The target is a DUF7742 domain-containing protein from Amylibacter.

Target sequence: MRRIIHSDIVAAARVLLCVPTEQRDQMITTLFEIAHLGDKLRRRLGRKNLLFGDGTLRGAACLFEMKPQRNMSDIEFGQCFLMVLAKMQDKMRAHQARKLHKNL

Starting minibinder sequence: QDAEDFLRVARHPEPELPFYRRRYRRAARGFVRAVRRVAARGDVAEALRLVRRALRRFEREIDRQ

Folding the sequences together gives this model.
Amino acid sequence: MRRIIHSDIVAAARVLLCVPTEQRDQMITTLFEIAHLGDKLRRRLGRKNLLFGDGTLRGAACLFEMKPQRNMSDIEFGQCFLMVLAKMQDKMRAHQARKLHKNL
Amino acid sequence: QDAEDFLRVARHPEPELPFYRRRYRRAARGFVRAVRRVAARGDVAEALRLVRRALRRFEREIDRQ
Repeated sequence: MRRIIHSDIVAAARVLLCVPTEQRDQMITTLFEIAHLGDKLRRRLGRKNLLFGDGTLRGAACLFEMKPQRNMSDIEFGQCFLMVLAKMQDKMRAHQARKLHKNL
Repeated sequence: QDAEDFLRVARHPEPELPFYRRRYRRAARGFVRAVRRVAARGDVAEALRLVRRALRRFEREIDRQ
């Protein structure tokens, strides 16, 4: 998937507000997978793919309903924002660990 | 702006389908239908499962090339 910036995280969190709490992990996982495939397809076709988004997390999020952005002091929005960050950090840590893999 | 473009495609995907090869089209229609089920407030867990199945099918077709 393409590089994640702050607006990508906000867009994903706005999608999570629209789904039941118990489905939010599934939802964020799905958004990351859509962005991954959208980036792969964009590279293969040489153009942006409007069906799966443009390979950004924001593009994947835009396929779904989003609530308006809320203040960071809003507890529910803050929790959704944290869920997106946590998923991103898990993927980054996994990639870092593999790149630092020992030659042993 | 980009959000409106993506929502428009999600609602009316047929103009985008000619850009996919024949073997992608079935998976694309399945993906669009599954995305619409999430919006229809049905069983969200099942709808997301169907989305992920369509994505795996698509990725398999891409990797064949």

Every structure here is a prediction, and every verdict on binding is computed from those models rather than measured.

Round 1 tests V9F, and predicted binding is unchanged. In the binder's first helix, V9 rests against target L50 and L51. The larger phenylalanine only grazes L50, so extra hydrophobic bulk does not become extra packing. The starting design remains the incumbent.

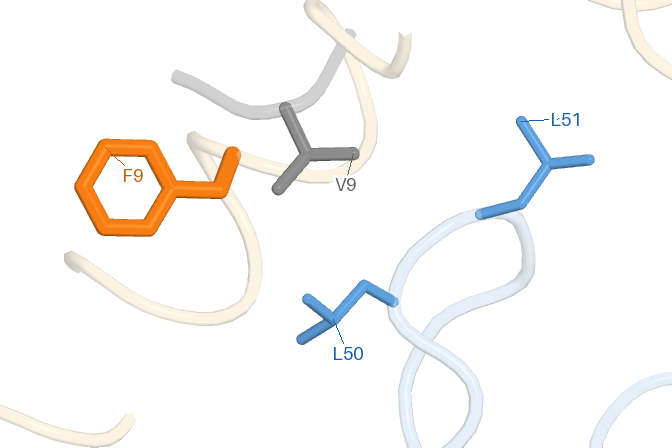
V9F beside target L50 and L51, with the old side chain in gray, the new one in orange and target residues in blue. The close-ups each come from a single predicted structure, whose polar contacts are dashed; the text follows the consensus of the predictions, so the two can differ.

Round 2 introduces Q65T, with a neutral predicted effect. Neither glutamine nor threonine at the binder's C-terminus holds a steady contact with the target, which probably explains the indifference.

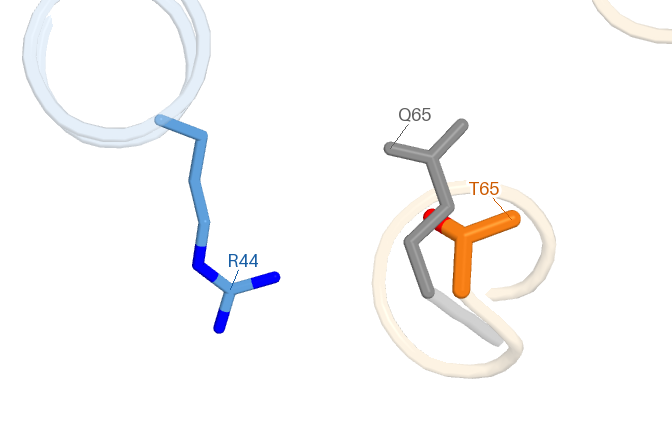
Q65T near target R44.

In round 3, F19Y/V35L/A45H/E59W underperforms badly in silico. In the incumbent, binder F19 lies against target R47, V35 meets target F64, and A45 brushes target Q23 and Q26. Binder E59 forms a hydrogen bond to target H36 and a salt bridge with K40, and tryptophan cannot supply that charge. The mutant cannot be placed reliably on the target, however, so its contacts cannot reveal which mutation is responsible.

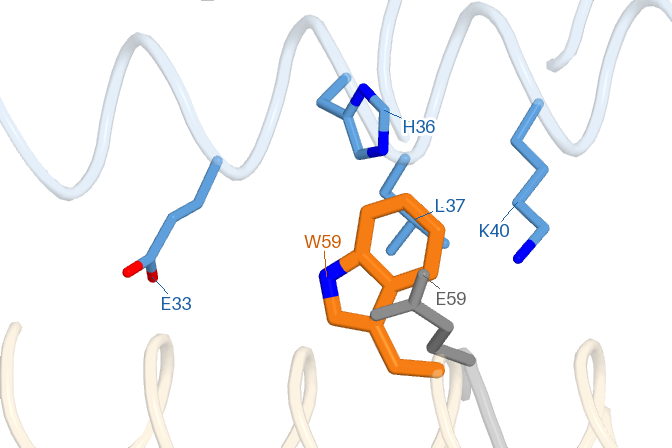
E59W with target E33, H36, L37 and K40.

Round 4 makes A39R, and predicted affinity rises. Alanine at this position in the binder's second helix has no stable partner. Arginine reaches far enough to hydrogen bond to the backbone of target L63 and lie against F64, while binder R41 gains contact with target C18. A long side chain with a polar tip seems well suited to a site offering both backbone and an aromatic ring. A39R is carried forward.

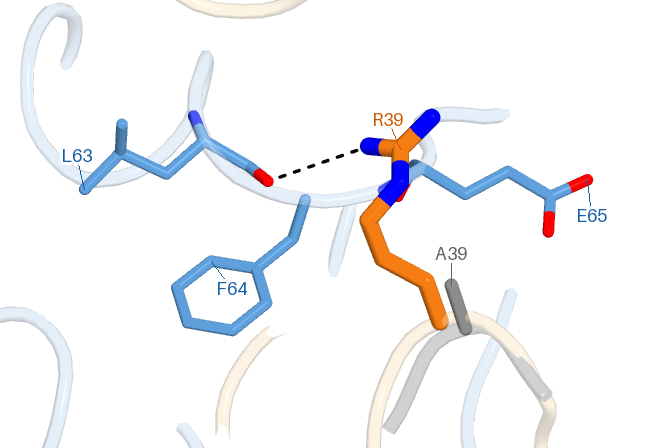
A39R with target L63, F64 and E65.

With V35Q/R39D/L48V/I62A in round 5, predicted binding is sharply reduced. In the binder's third helix, L48 spans target Q26, M27 and T30, whereas valine reaches only Q26. Binder I62 sits against target K40, L41 and R44, whereas alanine merely skims L41. The binder's new Q35 and D39 hydrogen bond to the backbone of target L63 and E65, respectively, but these bonds apparently cannot offset the lost packing.

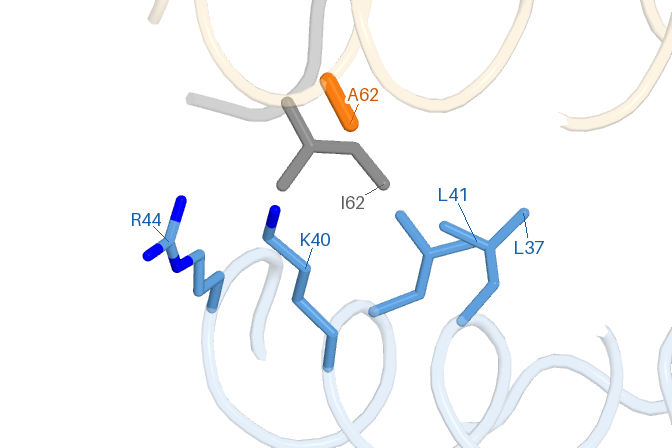
I62A with target L37, K40, L41 and R44.

Round 6 tries D2E, which leaves predicted affinity level. The aspartate near the binder's N-terminus has no lasting contact, and the longer glutamate keeps the charge while just reaching target C62. The incumbent stands.

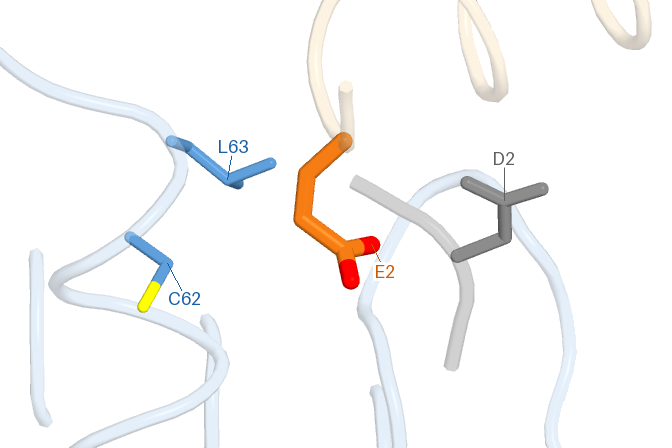
D2E near target C62 and L63, with the old binder superposed on the new pose.

Round 7 pairs F31M/R39K, and the predicted effect is negative. Binder F31, in the second helix, fills a hydrophobic patch of target I34, L51, F52 and L63; methionine keeps only I34 and F52. Lysine preserves the charge of binder R39 but loses its backbone hydrogen bond and its contact with target F64. Either loss could account for the decline.

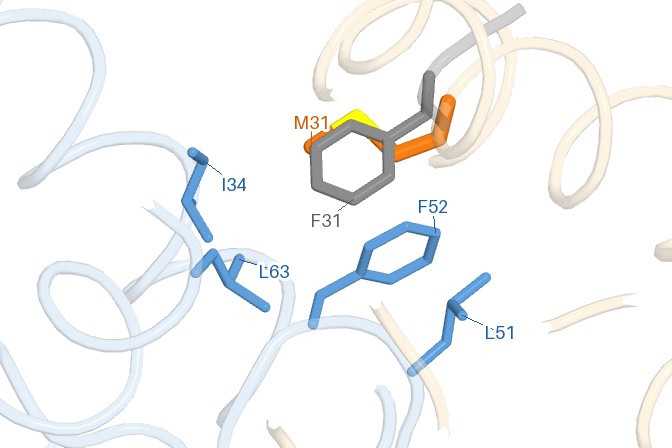
F31M with target I34, L51, F52 and L63.

For L7V/E16R/V44W/E59Q in round 8, predicted binding holds steady. In the binder's loops, R16 hydrogen bonds to the backbone of target L45, and W44 extends from target Q23 onto V19 and P20. Binder V7 loses a faint contact with target C62. Binder Q59 still lies against target L37 and K40 but gives up the hydrogen bond and salt bridge. Gains and losses may cancel, and nothing is kept.

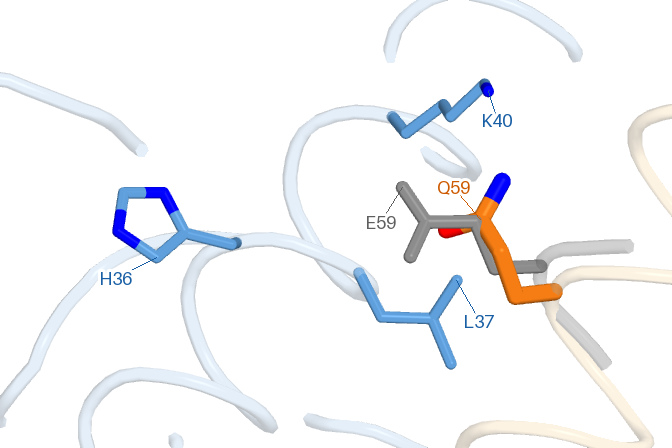
E59Q with target H36, L37 and K40.

Round 9 brings F31L/I62V, and predicted affinity falls. Of the patch that binder F31 covers, leucine retains only target F52. Valine at binder position 62 keeps the backbone hydrogen bond to target R44 but no longer packs against that residue. Both side chains shrink, so thinner packing is a plausible cause, though their effects cannot be separated.

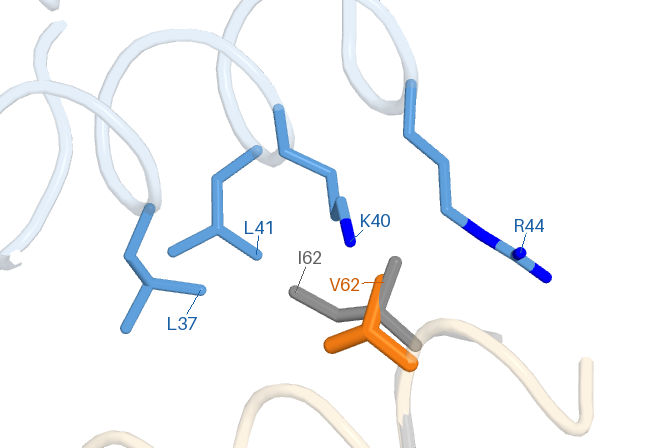
I62V with target L37, K40, L41 and R44.

In round 10, Q1H/Y20K/L48R/D63G has a strongly negative predicted effect. Binder Y20 loses its packing and backbone hydrogen bond with target L51, and glycine removes the salt bridge from binder D63 to target K40. Binder R48 pairs with target E33 but abandons M27 and T30, a surface probably better served by leucine. Binder position 1 stays out of contact.

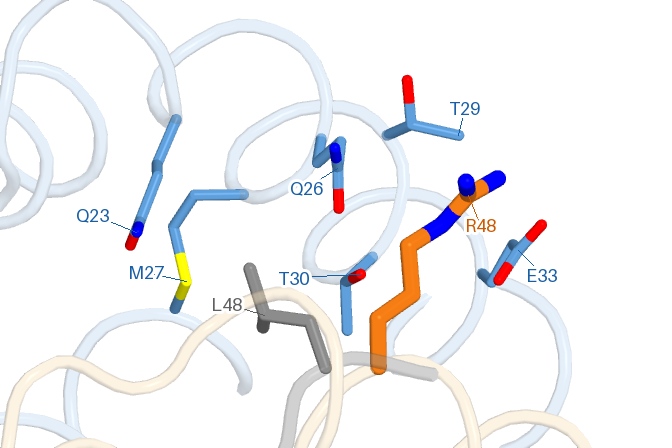
L48R with target Q23, Q26, M27, T29, T30 and E33.

Round 11 tests L48F/D63E, which underperforms by a wide margin in silico. Binder F48 gains target V19 but loses T30, while binder E63 forms salt bridges with target K40 and R44. Elsewhere, binder F31 loses target L51, and binder R41 loses target C18 and E65. The ring may fit poorly where leucine sits, but the contacts do not readily explain so large a drop.

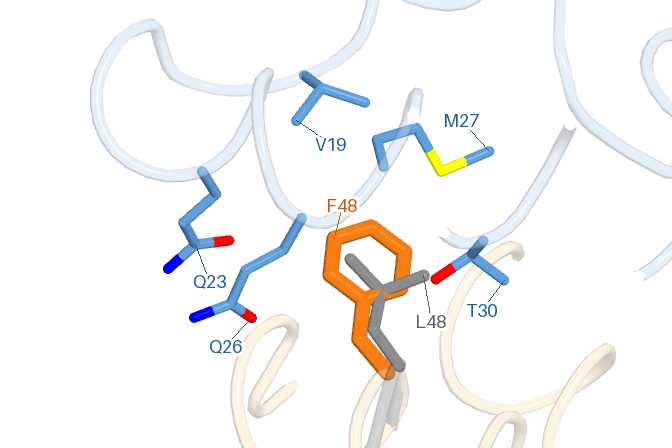
L48F with target V19, Q23, Q26, M27 and T30.

Predicted binding is unchanged for D5Y/V44F in round 12. Tyrosine gives binder position 5, in the first helix, a new contact with target L50. Binder F44 adds target V19 and P20, as tryptophan did, while neighboring A45 loses its backbone hydrogen bond to target Q26. The added aromatic surface brings no net benefit.

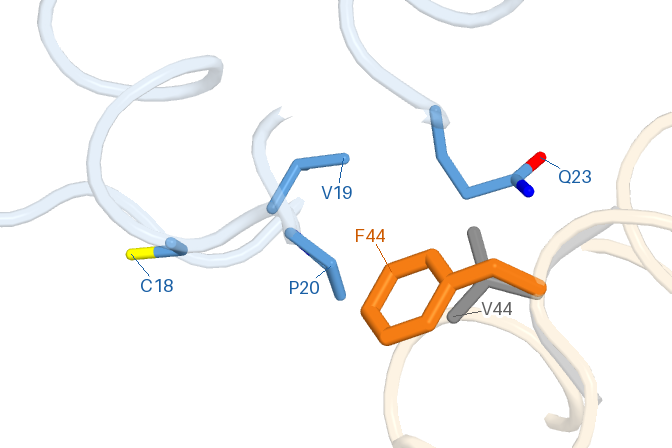
V44F with target C18, V19, P20 and Q23.

Round 13 combines V9F/V44F and performs on a par with the incumbent in silico. Binder F9 trades target L51 for L50, and binder F44 again covers target V19, P20 and Q23. This edge of the interface appears to accept a large ring without rewarding it.

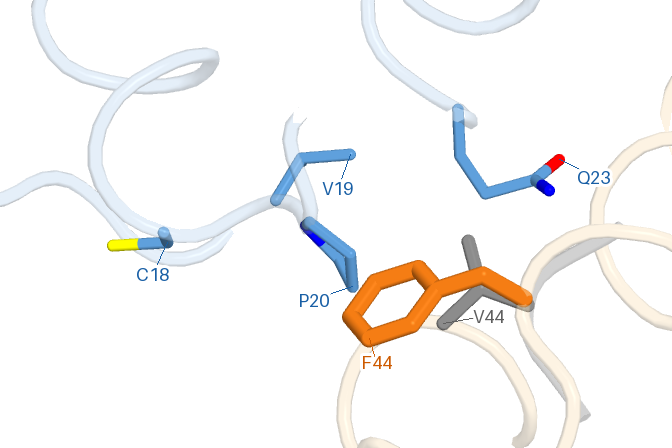
V44F alongside target C18, V19, P20 and Q23.

Round 14 introduces L7E/F31L/V35I/R41G, and predicted binding is improved. Binder L31 again touches only target F52, but I35 now contacts F52 as well as F64. Binder E7 and G41 have no steady partners, so the contacts of R41 with target C18 and E65 disappear. The pose shifts, bringing binder E16 against target L50 and L51. Since F31L also appeared in the weaker design of round 9, its value may depend on its neighbors, perhaps the larger I35. No single mutation can take the credit, and all four enter the incumbent.

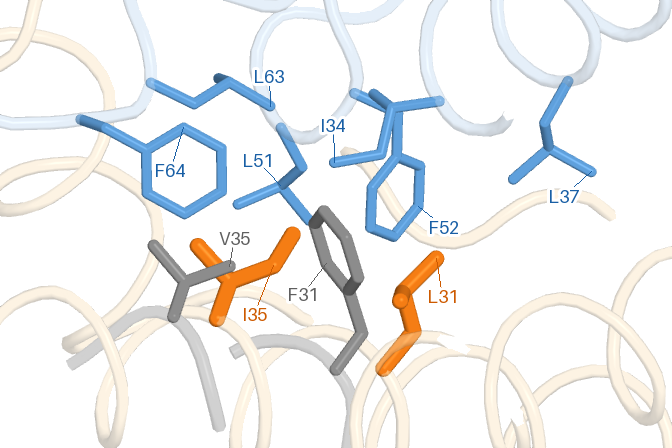
F31L and V35I with target I34, L37, L51, F52, L63 and F64.

In round 15, D2E/F19R outperforms the incumbent in silico. Neither new side chain holds a contact, and binder position 19 gives up its packing on target L45. The pose shifts again: binder L17 takes over L45, and binder E14 forms a salt bridge with target R47 and a hydrogen bond to N49. The benefit therefore seems indirect, arising from a reseated binder loop. D2E alone was neutral earlier, which hints at F19R, but that test used a different background. Both mutations are kept.

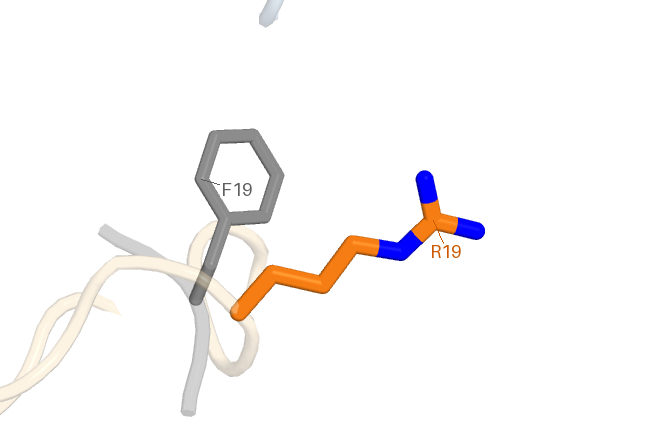
F19R with the old binder superposed on the new pose and no target residue close enough to draw.

Round 16 returns to V9F, and predicted affinity falls. Binder V9 now touches target L50, and phenylalanine adds L51. However, binder Y24, A27 and A28 all lose contact with target F52. The ring that was tolerated in earlier poses may, in this one, push the second helix away from F52.

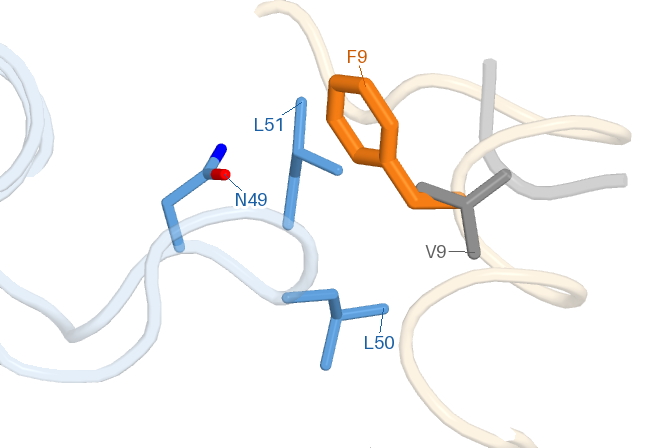
V9F with target N49, L50 and L51.

With V9F/E59L in round 17, predicted binding is greatly reduced. Binder F9 lies on target L51, and binder Y24 and A27 again lose target F52. Binder L59 packs against target H36 and L37 but forfeits the hydrogen bond to H36 and the salt bridge with K40. Because V9F alone costs less, E59L likely adds harm. Together with the tolerance of glutamine in round 8, this suggests that the site prefers a polar side chain.

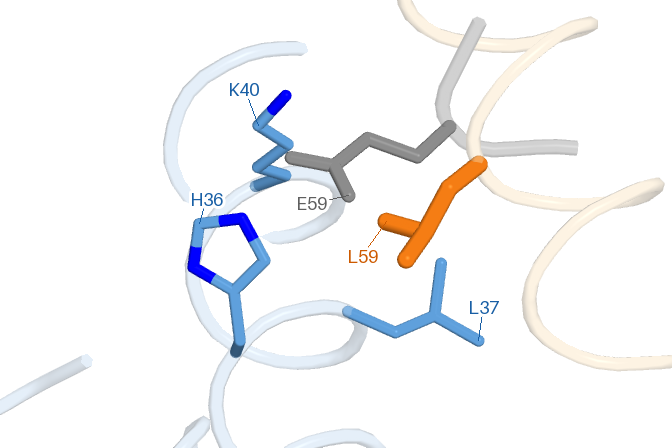
E59L with target H36, L37 and K40.

Round 18 tests D5Y alone, and the predicted effect is negative. Binder D5 has no stable partner, whereas tyrosine hydrogen bonds to the backbone of target L50 and packs against C62 and L63. Meanwhile, binder F6 loses target L51, and binder E14 loses target R47 and N49. The new contacts seem to come at the expense of more useful ones.

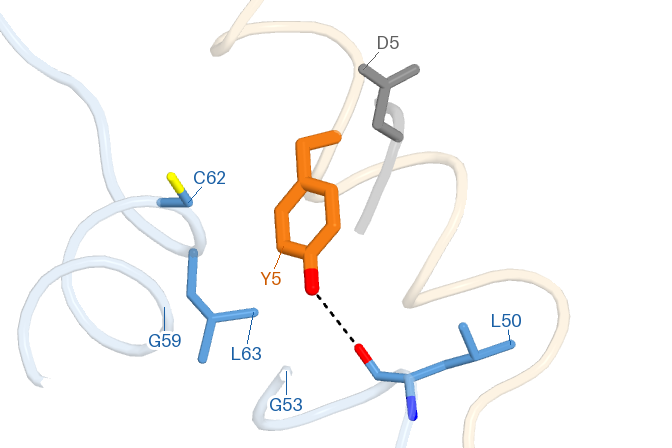
D5Y with target L50, G53, G59, C62 and L63, with the old binder superposed on the new pose.

The best design overall is the incumbent from round 15, which carries D2E/L7E/F19R/F31L/V35I/A39R/R41G. Its interface is modelled with confidence, and its predicted binding is much better than that of the starting design.

Final sequence: QEAEDFERVARHPEPELPRYRRRYRRAARGLVRAIRRVRAGGDVAEALRLVRRALRRFEREIDRQ

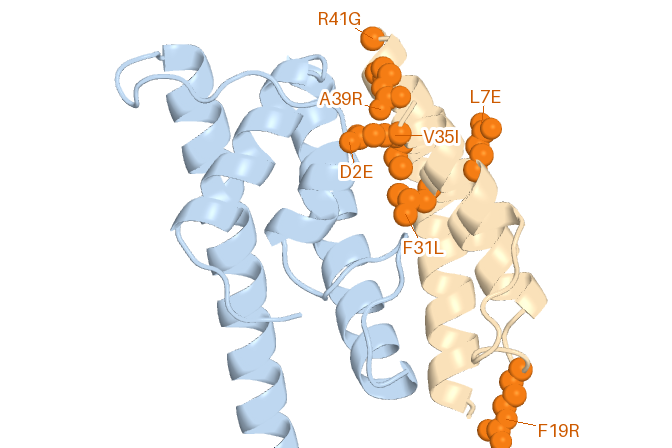
The final complex, with the target in pale blue, the binder in pale orange and side chains that differ from the start as orange spheres.

Against this target, the predictions favor hydrophobic side chains of well-matched size at the center of the interface. Binder F6, L31 and I35 cover the patch formed by target I34, L51, F52, L63 and F64, with binder Y24, A27 and A28 closing around F52. Along the third helix, binder L48 fits target M27 and T30, L55 and F58 cover target L37, and I62 lies against target K40 and R44.

Around that center, the models favor complementary polar groups: binder E14 and E16 toward target R47, R52 toward target E33, and E59 and D63 toward target K40. Arginine at binder position 39 improves predicted binding when introduced, although its contacts do not persist in the final pose.

The predictions argue against a hydrophobic residue at binder position 59 and, in the final pose, against aromatic rings at positions 5 and 9. Replacing L48 or shortening I62 also looks unfavorable, though these are only tested alongside other mutations. Added contacts appear worthwhile only when the existing packing and polar pairings survive.